Scientist: The target is YihX, an alpha-D-glucose 1-phosphate phosphatase from Spirochaetota, or possibly one domain of it. The binder is a 71-residue helical minibinder.

Target sequence: MYKAVVFDFGNVLCGLDRMAFARAAAPRSKLSARDLDAALWGGSLEREHETGRFDSRGFYRRVAALAGFEPSYSYEEFAGDYRRIILPNPDGEAGLITARDRGARCFVLSNTSFLHARMIFENEVLASIPELHILSYKVGLMKPDPRIWLKLLEYTGLDAGDCLYIDDVEAYCDAARGLGFGVFCYDRNTHFLSQILQDMLK

Starting binder: MSEKVRRLQELVDVVQSKSNWDAVDAVLEEVEEEADDDDVDDDDKEELELLRLEVRAVAARLRRRRRRRRR

This is the structural model for those sequences.
Amino acid sequence: MYKAVVFDFGNVLCGLDRMAFARAAAPRSKLSARDLDAALWGGSLEREHETGRFDSRGFYRRVAALAGFEPSYSYEEFAGDYRRIILPNPDGEAGLITARDRGARCFVLSNTSFLHARMIFENEVLASIPELHILSYKVGLMKPDPRIWLKLLEYTGLDAGDCLYIDDVEAYCDAARGLGFGVFCYDRNTHFLSQILQDMLK
Amino acid sequence: MSEKVRRLQELVDVVQSKSNWDAVDAVLEEVEEEADDDDVDDDDKEELELLRLEVRAVAARLRRRRRRRRR
Repeated sequence: MYKAVVFDFGNVLCGLDRMAFARAAAPRSKLSARDLDAALWGGSLEREHETGRFDSRGFYRRVAALAGFEPSYSYEEFAGDYRRIILPNPDGEAGLITARDRGARCFVLSNTSFLHARMIFENEVLASIPELHILSYKVGLMKPDPRIWLKLLEYTGLDAGDCLYIDDVEAYCDAARGLGFGVFCYDRNTHFLSQILQDMLK
Repeated sequence: MSEKVRRLQELVDVVQSKSNWDAVDAVLEEVEEEADDDDVDDDDKEELELLRLEVRAVAARLRRRRRRRRR
């Protein structure tokens, strides 16, 4: 039925704990963990970072300025702490393997940054099973902008109706559905993705 | 330096999206050489390390397909 499965990364192929970074970095800054977390997400800093307007060292310099990092908090420590946001999700990895084993073409489509995208390629399953990874910081487009899904269709030659899109964010699922994708809005706390894909890829 | 890395990024993107068997090994060799160059600045080194991982993943996938075809 579906010829392809397109996976989000965050909270699908991995887990996310955004406070893990804020808790680690805040003692090195003039902000509380709560205020640091609030400054990082939901605004122009995130959007510019995840559409590639500046690189990871540029991101570090901007956060250092807004948070007042102590001089001893190096880029290397910052980058290591920023990686703590990404948690393993074995259920997501099992889902990706299941889709491959059912003969589906697999893809990743993610709003992400360089530091977190690197973790995709450090994981053999996430790096090698997908045929293509559409990453917002590389293409300069973010979900829910429909152009990021259209970029995937352009590169692959697939029709949206042949693709099952899996994401945890309802607004992104709605955007994909509006473009004609099949959609499953995944919750890593309540769903078993391999079983869901076994049912949907018969 | 930046320009060279950007060119390599474009080449990696091409081999990923087009699955060009003949180009993959050449791109891999060039990325491996640049990533091991100690004179590359730290920003470019980080980018090259990611490119290395990306092209190695493409190469592994394409080699697996070639072996299946030979069977």

What is the site like?

Colleague: It is mostly helical, with the target's aromatic Tyr75, Phe114 and Phe121 set among charged residues such as Arg57, Arg118, Glu131 and Lys138. The binder meets it mainly through helix 3. Structures and outcomes here are all computed, with no assay behind them.

Scientist: Call the best design so far the template, beginning with this one. Do p.Asp42Arg and p.Glu49Gln make it a better binder?

Colleague: No, a worse one, as predicted. In helix 3, the binder's Asp42 lies near the target's like-charged Glu76, and its Glu49 forms a salt bridge with target Arg118. Arginine might relieve the repulsion, but glutamine gives up the bridge. The variant has no reliable placement, so the cause stays uncertain.

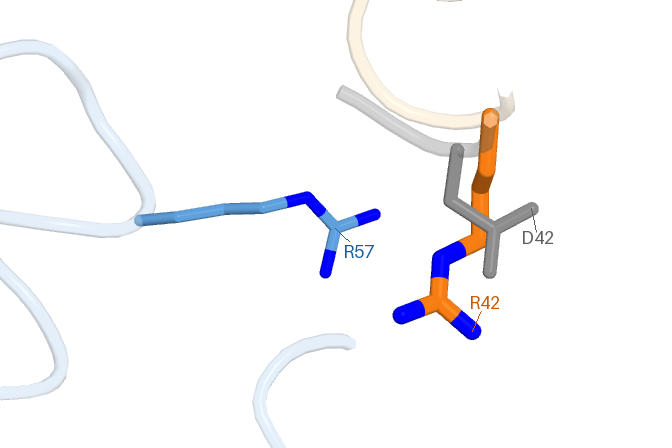
The p.Asp42Arg substitution near target Arg57, with the old side chain gray, the new one orange and target residues blue. In every panel, a dashed line is a polar contact in that particular model; the description keeps to bonds found in a majority of the models.

Scientist: Do p.Arg7Glu and p.Val24Thr push affinity up or down?

Colleague: Neither direction, the prediction suggests. These positions, in helices 1 and 2, have no steady contact with the target before or after. The template stays.

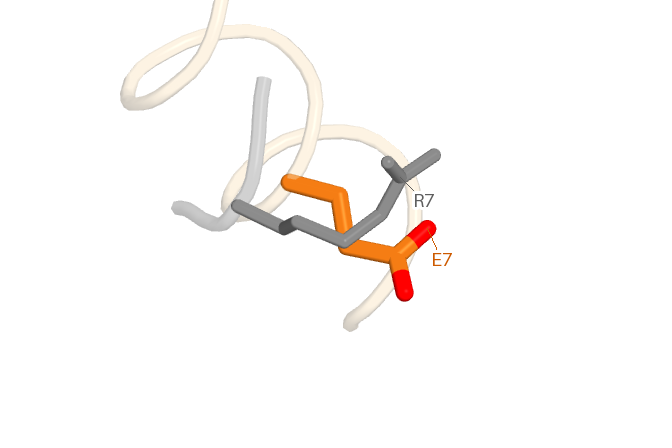
The p.Arg7Glu substitution, with no target residue close enough to draw.

Scientist: Do p.Gln16Met and p.Arg64Leu tend to improve or spoil binding?

Colleague: They tend to spoil predicted binding. The binder's Gln16, in helix 1, grazes target Phe121 and Glu131, while its Arg64, in helix 3, brushes target Ser128. Both become hydrophobic, which may suit these partly polar surroundings poorly, though such light contacts explain little and the new pose is uncertain.

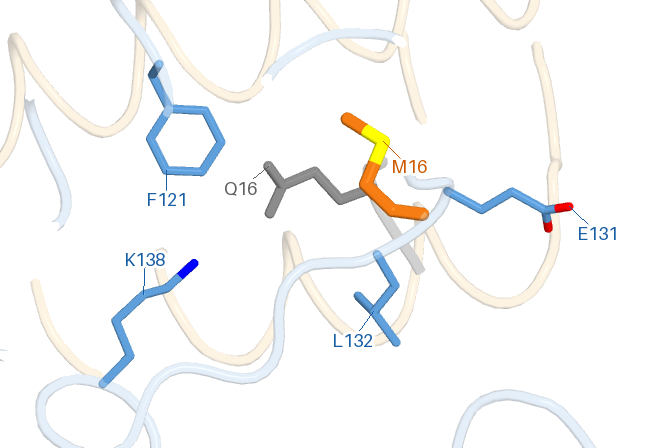
The p.Gln16Met substitution beside target Phe121, Glu131, Leu132 and Lys138.

Scientist: Do p.Glu46Arg, p.Glu47Asp and p.Arg61Asn improve binding, or are they a liability?

Colleague: A large predicted liability, with no dependable pose. The binder's Glu46 hydrogen-bonds to target Tyr75 and, like its neighbor Glu47, rests against target Phe114. Farther along helix 3, Arg61 hydrogen-bonds to the target backbone at Pro130 and Glu131. Both ends of the interface are altered at once, so no single substitution can be blamed.

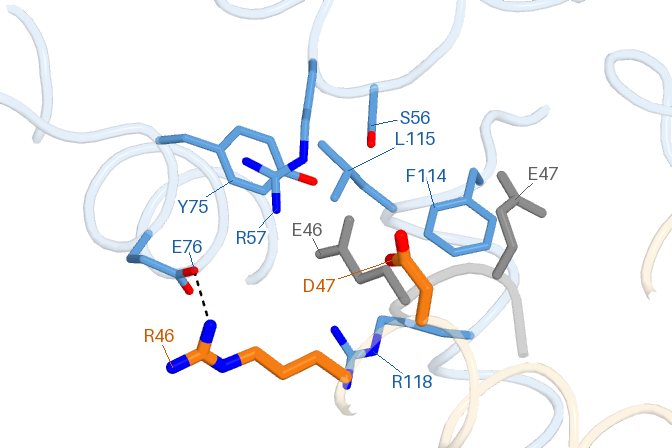
The p.Glu46Arg and p.Glu47Asp substitutions near target Arg57, Tyr75, Phe114 and Arg118.

Scientist: Do p.Asp13Gln and p.Leu50Phe give a better binder?

Colleague: No, the prediction is a worse one. Asp13, in the binder's helix 1, only skims target Lys138, but Leu50, in helix 3, nestles among target Phe114, Arg118 and Phe121. A rigid ring may crowd that spot, and the lost charge may also matter. No trustworthy pose settles it.

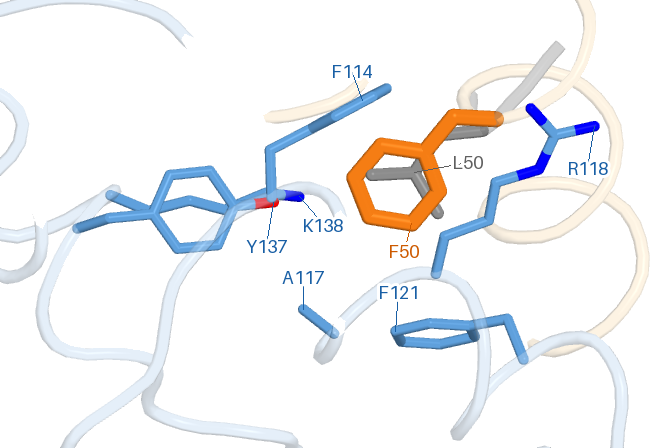
The p.Leu50Phe substitution among target Phe114, Arg118, Phe121 and Lys138.

Scientist: Which way do p.Glu46Val, p.Glu47Phe and p.Glu49Val move affinity?

Colleague: Far down, in the prediction, and the binder's position becomes unclear. Hydrophobic side chains cannot reproduce the hydrogen bond to target Tyr75 or the salt bridge to target Arg118. I infer that this patch needs polar partners despite its aromatic rings.

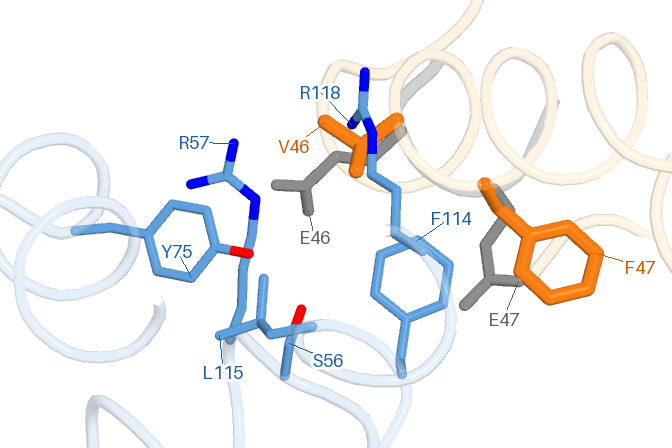
The p.Glu46Val and p.Glu47Phe substitutions, overlaid on the template's pose, near target Arg57, Tyr75 and Phe114.

Scientist: Are p.Ser17Thr, p.Ala57Gly and p.Ala60Ile likely to improve or spoil binding?

Colleague: They are predicted to improve it, and this variant becomes the template. Binder position 17 has no steady contact either way. In helix 3, Ala57 sat against target Ala127, whereas glycine only grazes Ala127 and Ser128. The larger Ile60 reaches target Glu124 and Ser128, which alanine did not, and the binder's Asp42 is no longer close to target Glu76. The added packing is a plausible cause, but it isn't isolated.

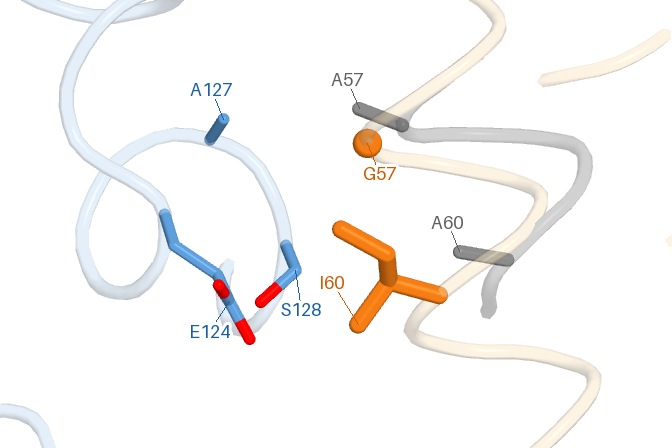
The p.Ala57Gly and p.Ala60Ile substitutions beside target Glu124, Ala127 and Ser128.

Scientist: Are p.Glu46Arg, p.Glu47Ala and p.Glu54Gln a help or a liability?

Colleague: A severe predicted liability, leaving no credible pose. The binder's Glu47 now only brushes target Phe114, but Glu46 still bonds to target Tyr75, and Glu54 lies against target Phe121 while pairing with Lys138. Removing these acids and adding arginine probably suits the target's nearby positive charges badly.

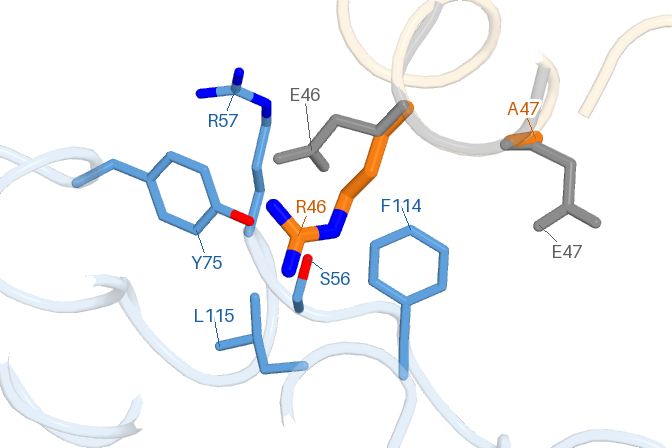
The p.Glu46Arg and p.Glu47Ala substitutions, overlaid on the template's pose, near target Arg57, Tyr75 and Phe114.

Scientist: Do p.Glu46Leu, p.Leu53His and p.Arg61Glu make a better binder?

Colleague: No, a far worse one by prediction, with no settled placement. Leucine at binder position 46 cannot hydrogen-bond to target Tyr75. Polar histidine replaces a leucine lying against target Phe121, and an acid replaces the arginine beside target Ser128 and Glu131, inviting repulsion. Any of these could contribute.

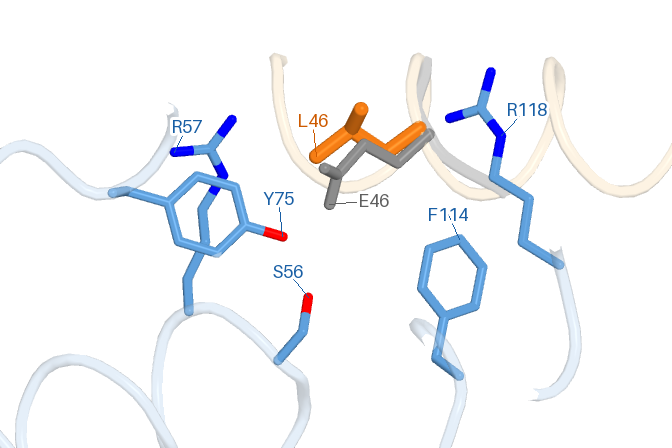
The p.Glu46Leu substitution, overlaid on the template's pose, near target Arg57, Tyr75 and Phe114.

Scientist: Does affinity go up or down with p.Arg68Glu and p.Arg71Gln?

Colleague: Up, as modelled, so both enter the template. Neither position, late in helix 3 and at the binder's tip, holds a contact before or after. Elsewhere, the binder's Arg61 regains a hydrogen bond to the backbone of target Pro130. Less positive charge in the arginine-rich tail might help, but the contacts don't really explain the gain.

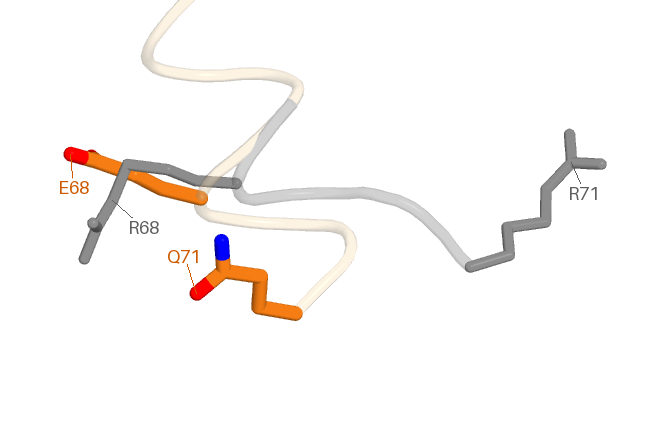
The p.Arg68Glu and p.Arg71Gln substitutions, with no target residue close enough to draw.

Scientist: Would p.Glu46Pro and p.Glu49Leu improve or spoil binding?

Colleague: They spoil predicted binding badly, and no pose is convincing. Proline gives up the side-chain bond to target Tyr75 and tends to distort a helix. The binder's Glu49, which now leans against target Arg118, also loses its complementary charge.

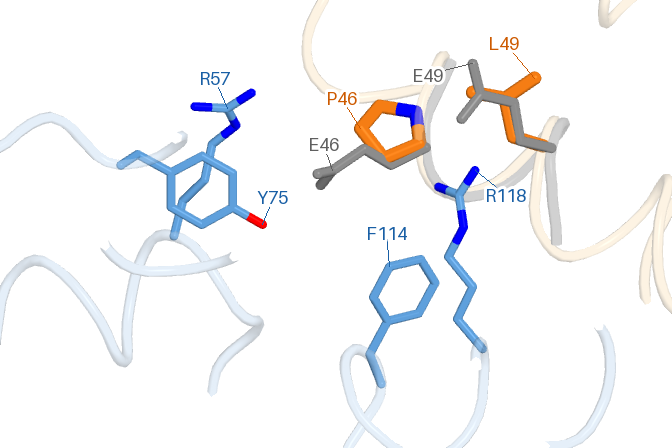
The p.Glu46Pro and p.Glu49Leu substitutions, overlaid on the template's pose, near target Tyr75, Phe114 and Arg118.

Scientist: Do p.Glu46Asn and p.Glu49Asp help binding, or are they a liability?

Colleague: They're a predicted liability. The binder's Asn46 keeps contact with target Phe114 but loses both the hydrogen bond and the packing with Tyr75. Its Asp49 only just reaches target Arg118. Shorter side chains seem to loosen this patch, with nothing gained in exchange.

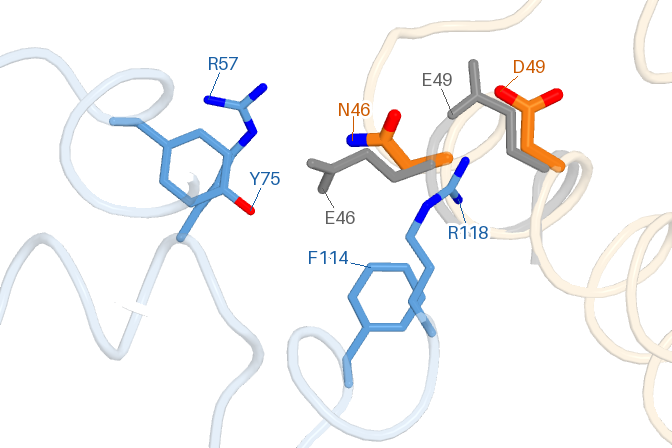
The p.Glu46Asn and p.Glu49Asp substitutions near target Arg57, Tyr75, Phe114 and Arg118.

Scientist: Is the binder better with p.Asp43Glu, p.Glu49Lys and p.Glu68Ala?

Colleague: No, it is predicted to be much worse, and its pose is unresolved. The binder's Asp43, early in helix 3, pairs with target Arg57 close to the acidic Asp55, so extra length could upset that balance. Lysine at binder position 49 would bring positive charge toward target Arg118. Position 68 had no contact to lose.

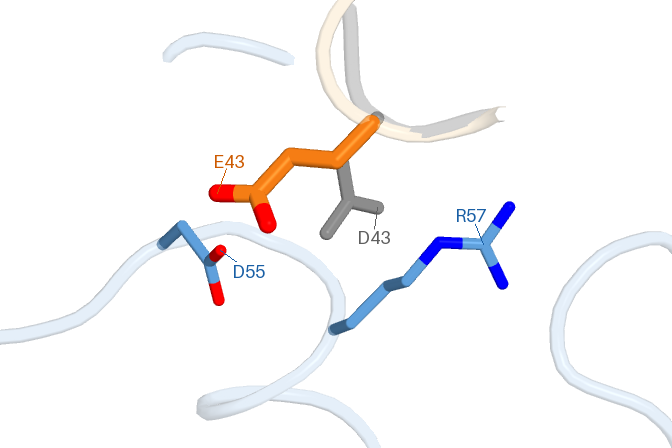
The p.Asp43Glu substitution beside target Asp55 and Arg57.

Scientist: Do p.Glu46Asp and p.Glu49Asp raise or lower affinity?

Colleague: Neither, it seems from the prediction, so the template stays. The binder's Asp49 again just grazes target Arg118. Its Asp46 loses target Tyr75 but keeps Phe114 and forms a salt bridge with Arg57. This variant differs from the asparagine one only at position 46, suggesting that negative charge there makes up for the lost contacts.

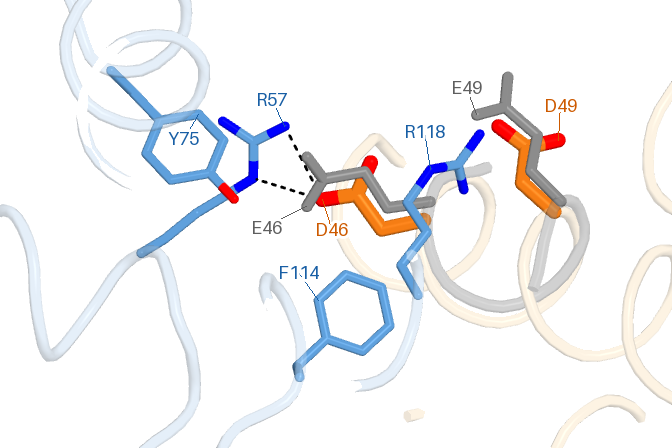
The p.Glu46Asp and p.Glu49Asp substitutions near target Arg57, Tyr75, Phe114 and Arg118.

Scientist: Do p.Val14Glu and p.Glu47His tend to improve or spoil binding?

Colleague: They tend to improve modelled binding, and both are carried forward. Position 14, in the binder's helix 1, stays out of contact. His47 settles against target Phe114, which glutamate only skimmed. Ring against ring is a plausible benefit, though p.Val14Glu may contribute. The earlier variant with phenylalanine at 47 also lost Glu46 and Glu49, so it says little about rings here.

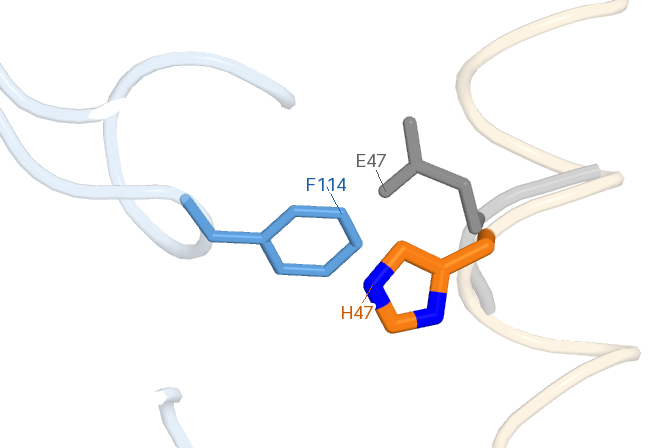
The p.Glu47His substitution beside target Phe114.

Scientist: Are p.Gln16Glu and p.Arg61Met an improvement or a liability?

Colleague: A predicted improvement, giving a new template. The binder's Gln16 only brushed target Glu131, Leu132 and His133. Glu16 fits against the first two and hydrogen-bonds to both the backbone and side chain of His133. Met61 gives up arginine's packing and backbone bond with target Ser128 but still lies along Glu131. Firmer anchoring of helix 1 may explain the gain, although the substitutions come together.

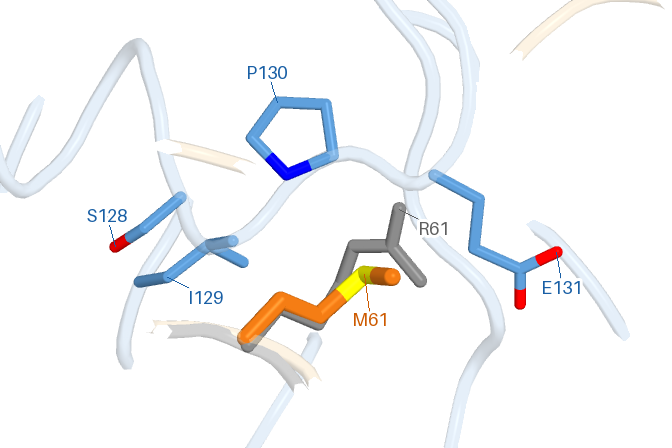
The p.Arg61Met substitution beside target Ser128, Ile129, Pro130 and Glu131.

Scientist: Do p.Glu16Lys, p.Asp43Glu and p.Met61Arg make this a better binder?

Colleague: No, a far worse one, as computed. The binder's Lys16 loses the bonds to target His133 and only grazes that region. Its Glu43 loses the bridge to target Arg57 while staying near Asp55. Arg61 recovers target Ser128 but leaves Glu131. Binder Asp13, Thr17 and Arg65 also lose contacts with target Lys138, Tyr155 and Glu131, respectively. Since earlier templates had Arg61, I suspect the other substitutions more.

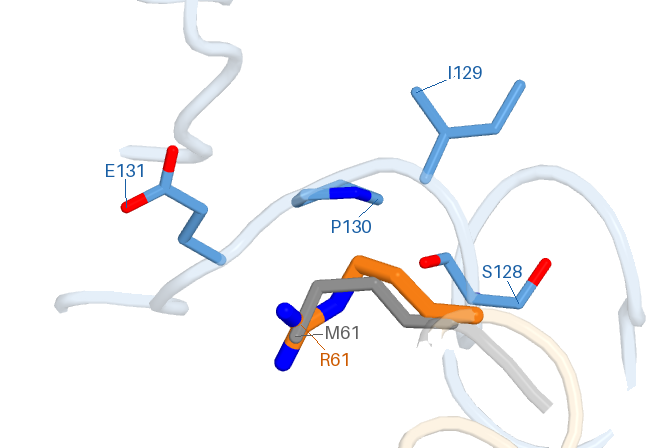
The p.Met61Arg substitution beside target Ser128, Ile129, Pro130 and Glu131.

Scientist: Which design comes out best overall?

Colleague: The template completed by p.Gln16Glu and p.Arg61Met. It also carries p.Val14Glu, p.Ser17Thr, p.Glu47His, p.Ala57Gly, p.Ala60Ile, p.Arg68Glu and p.Arg71Gln. It is predicted to bind far better than the start, with a confidently modelled interface.

Final binder: MSEKVRRLQELVDEVETKSNWDAVDAVLEEVEEEADDDDVDDDDKEHLELLRLEVRGVAIMLRRRRRERRQ

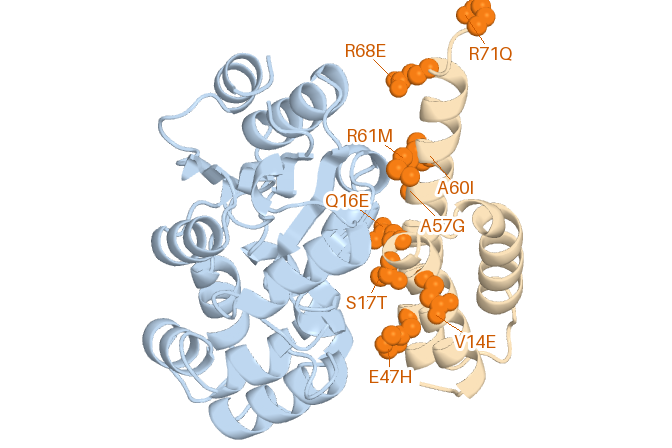
The whole final complex, with the target pale blue, the binder pale orange and side chains that differ from the start as orange spheres.

Scientist: So what does this target want from a binder?

Colleague: The predictions favor a hydrophobic center flanked by acids. The binder's Leu50 and Leu53 cover target Phe121, with Leu50 and His47 against target Phe114. The best-supported preference is an acid at binder position 46, facing target Arg57 and Tyr75.

The remaining preferences come from grouped substitutions and are less certain. They favor binder Asp43 for target Arg57, an acid at 49 near target Arg118, Asp13 and Glu54 for target Lys138, and Glu16 for target His133. Farther along helix 3, they favor Ile60 against target Glu124 and Ser128, Met61 and Arg65 beside target Glu131, and fewer arginines at the tip.

They disfavor neutral or positive residues at binder positions 46 and 49, methionine or lysine at 16, a longer acid at 43, and rings in place of the central leucines.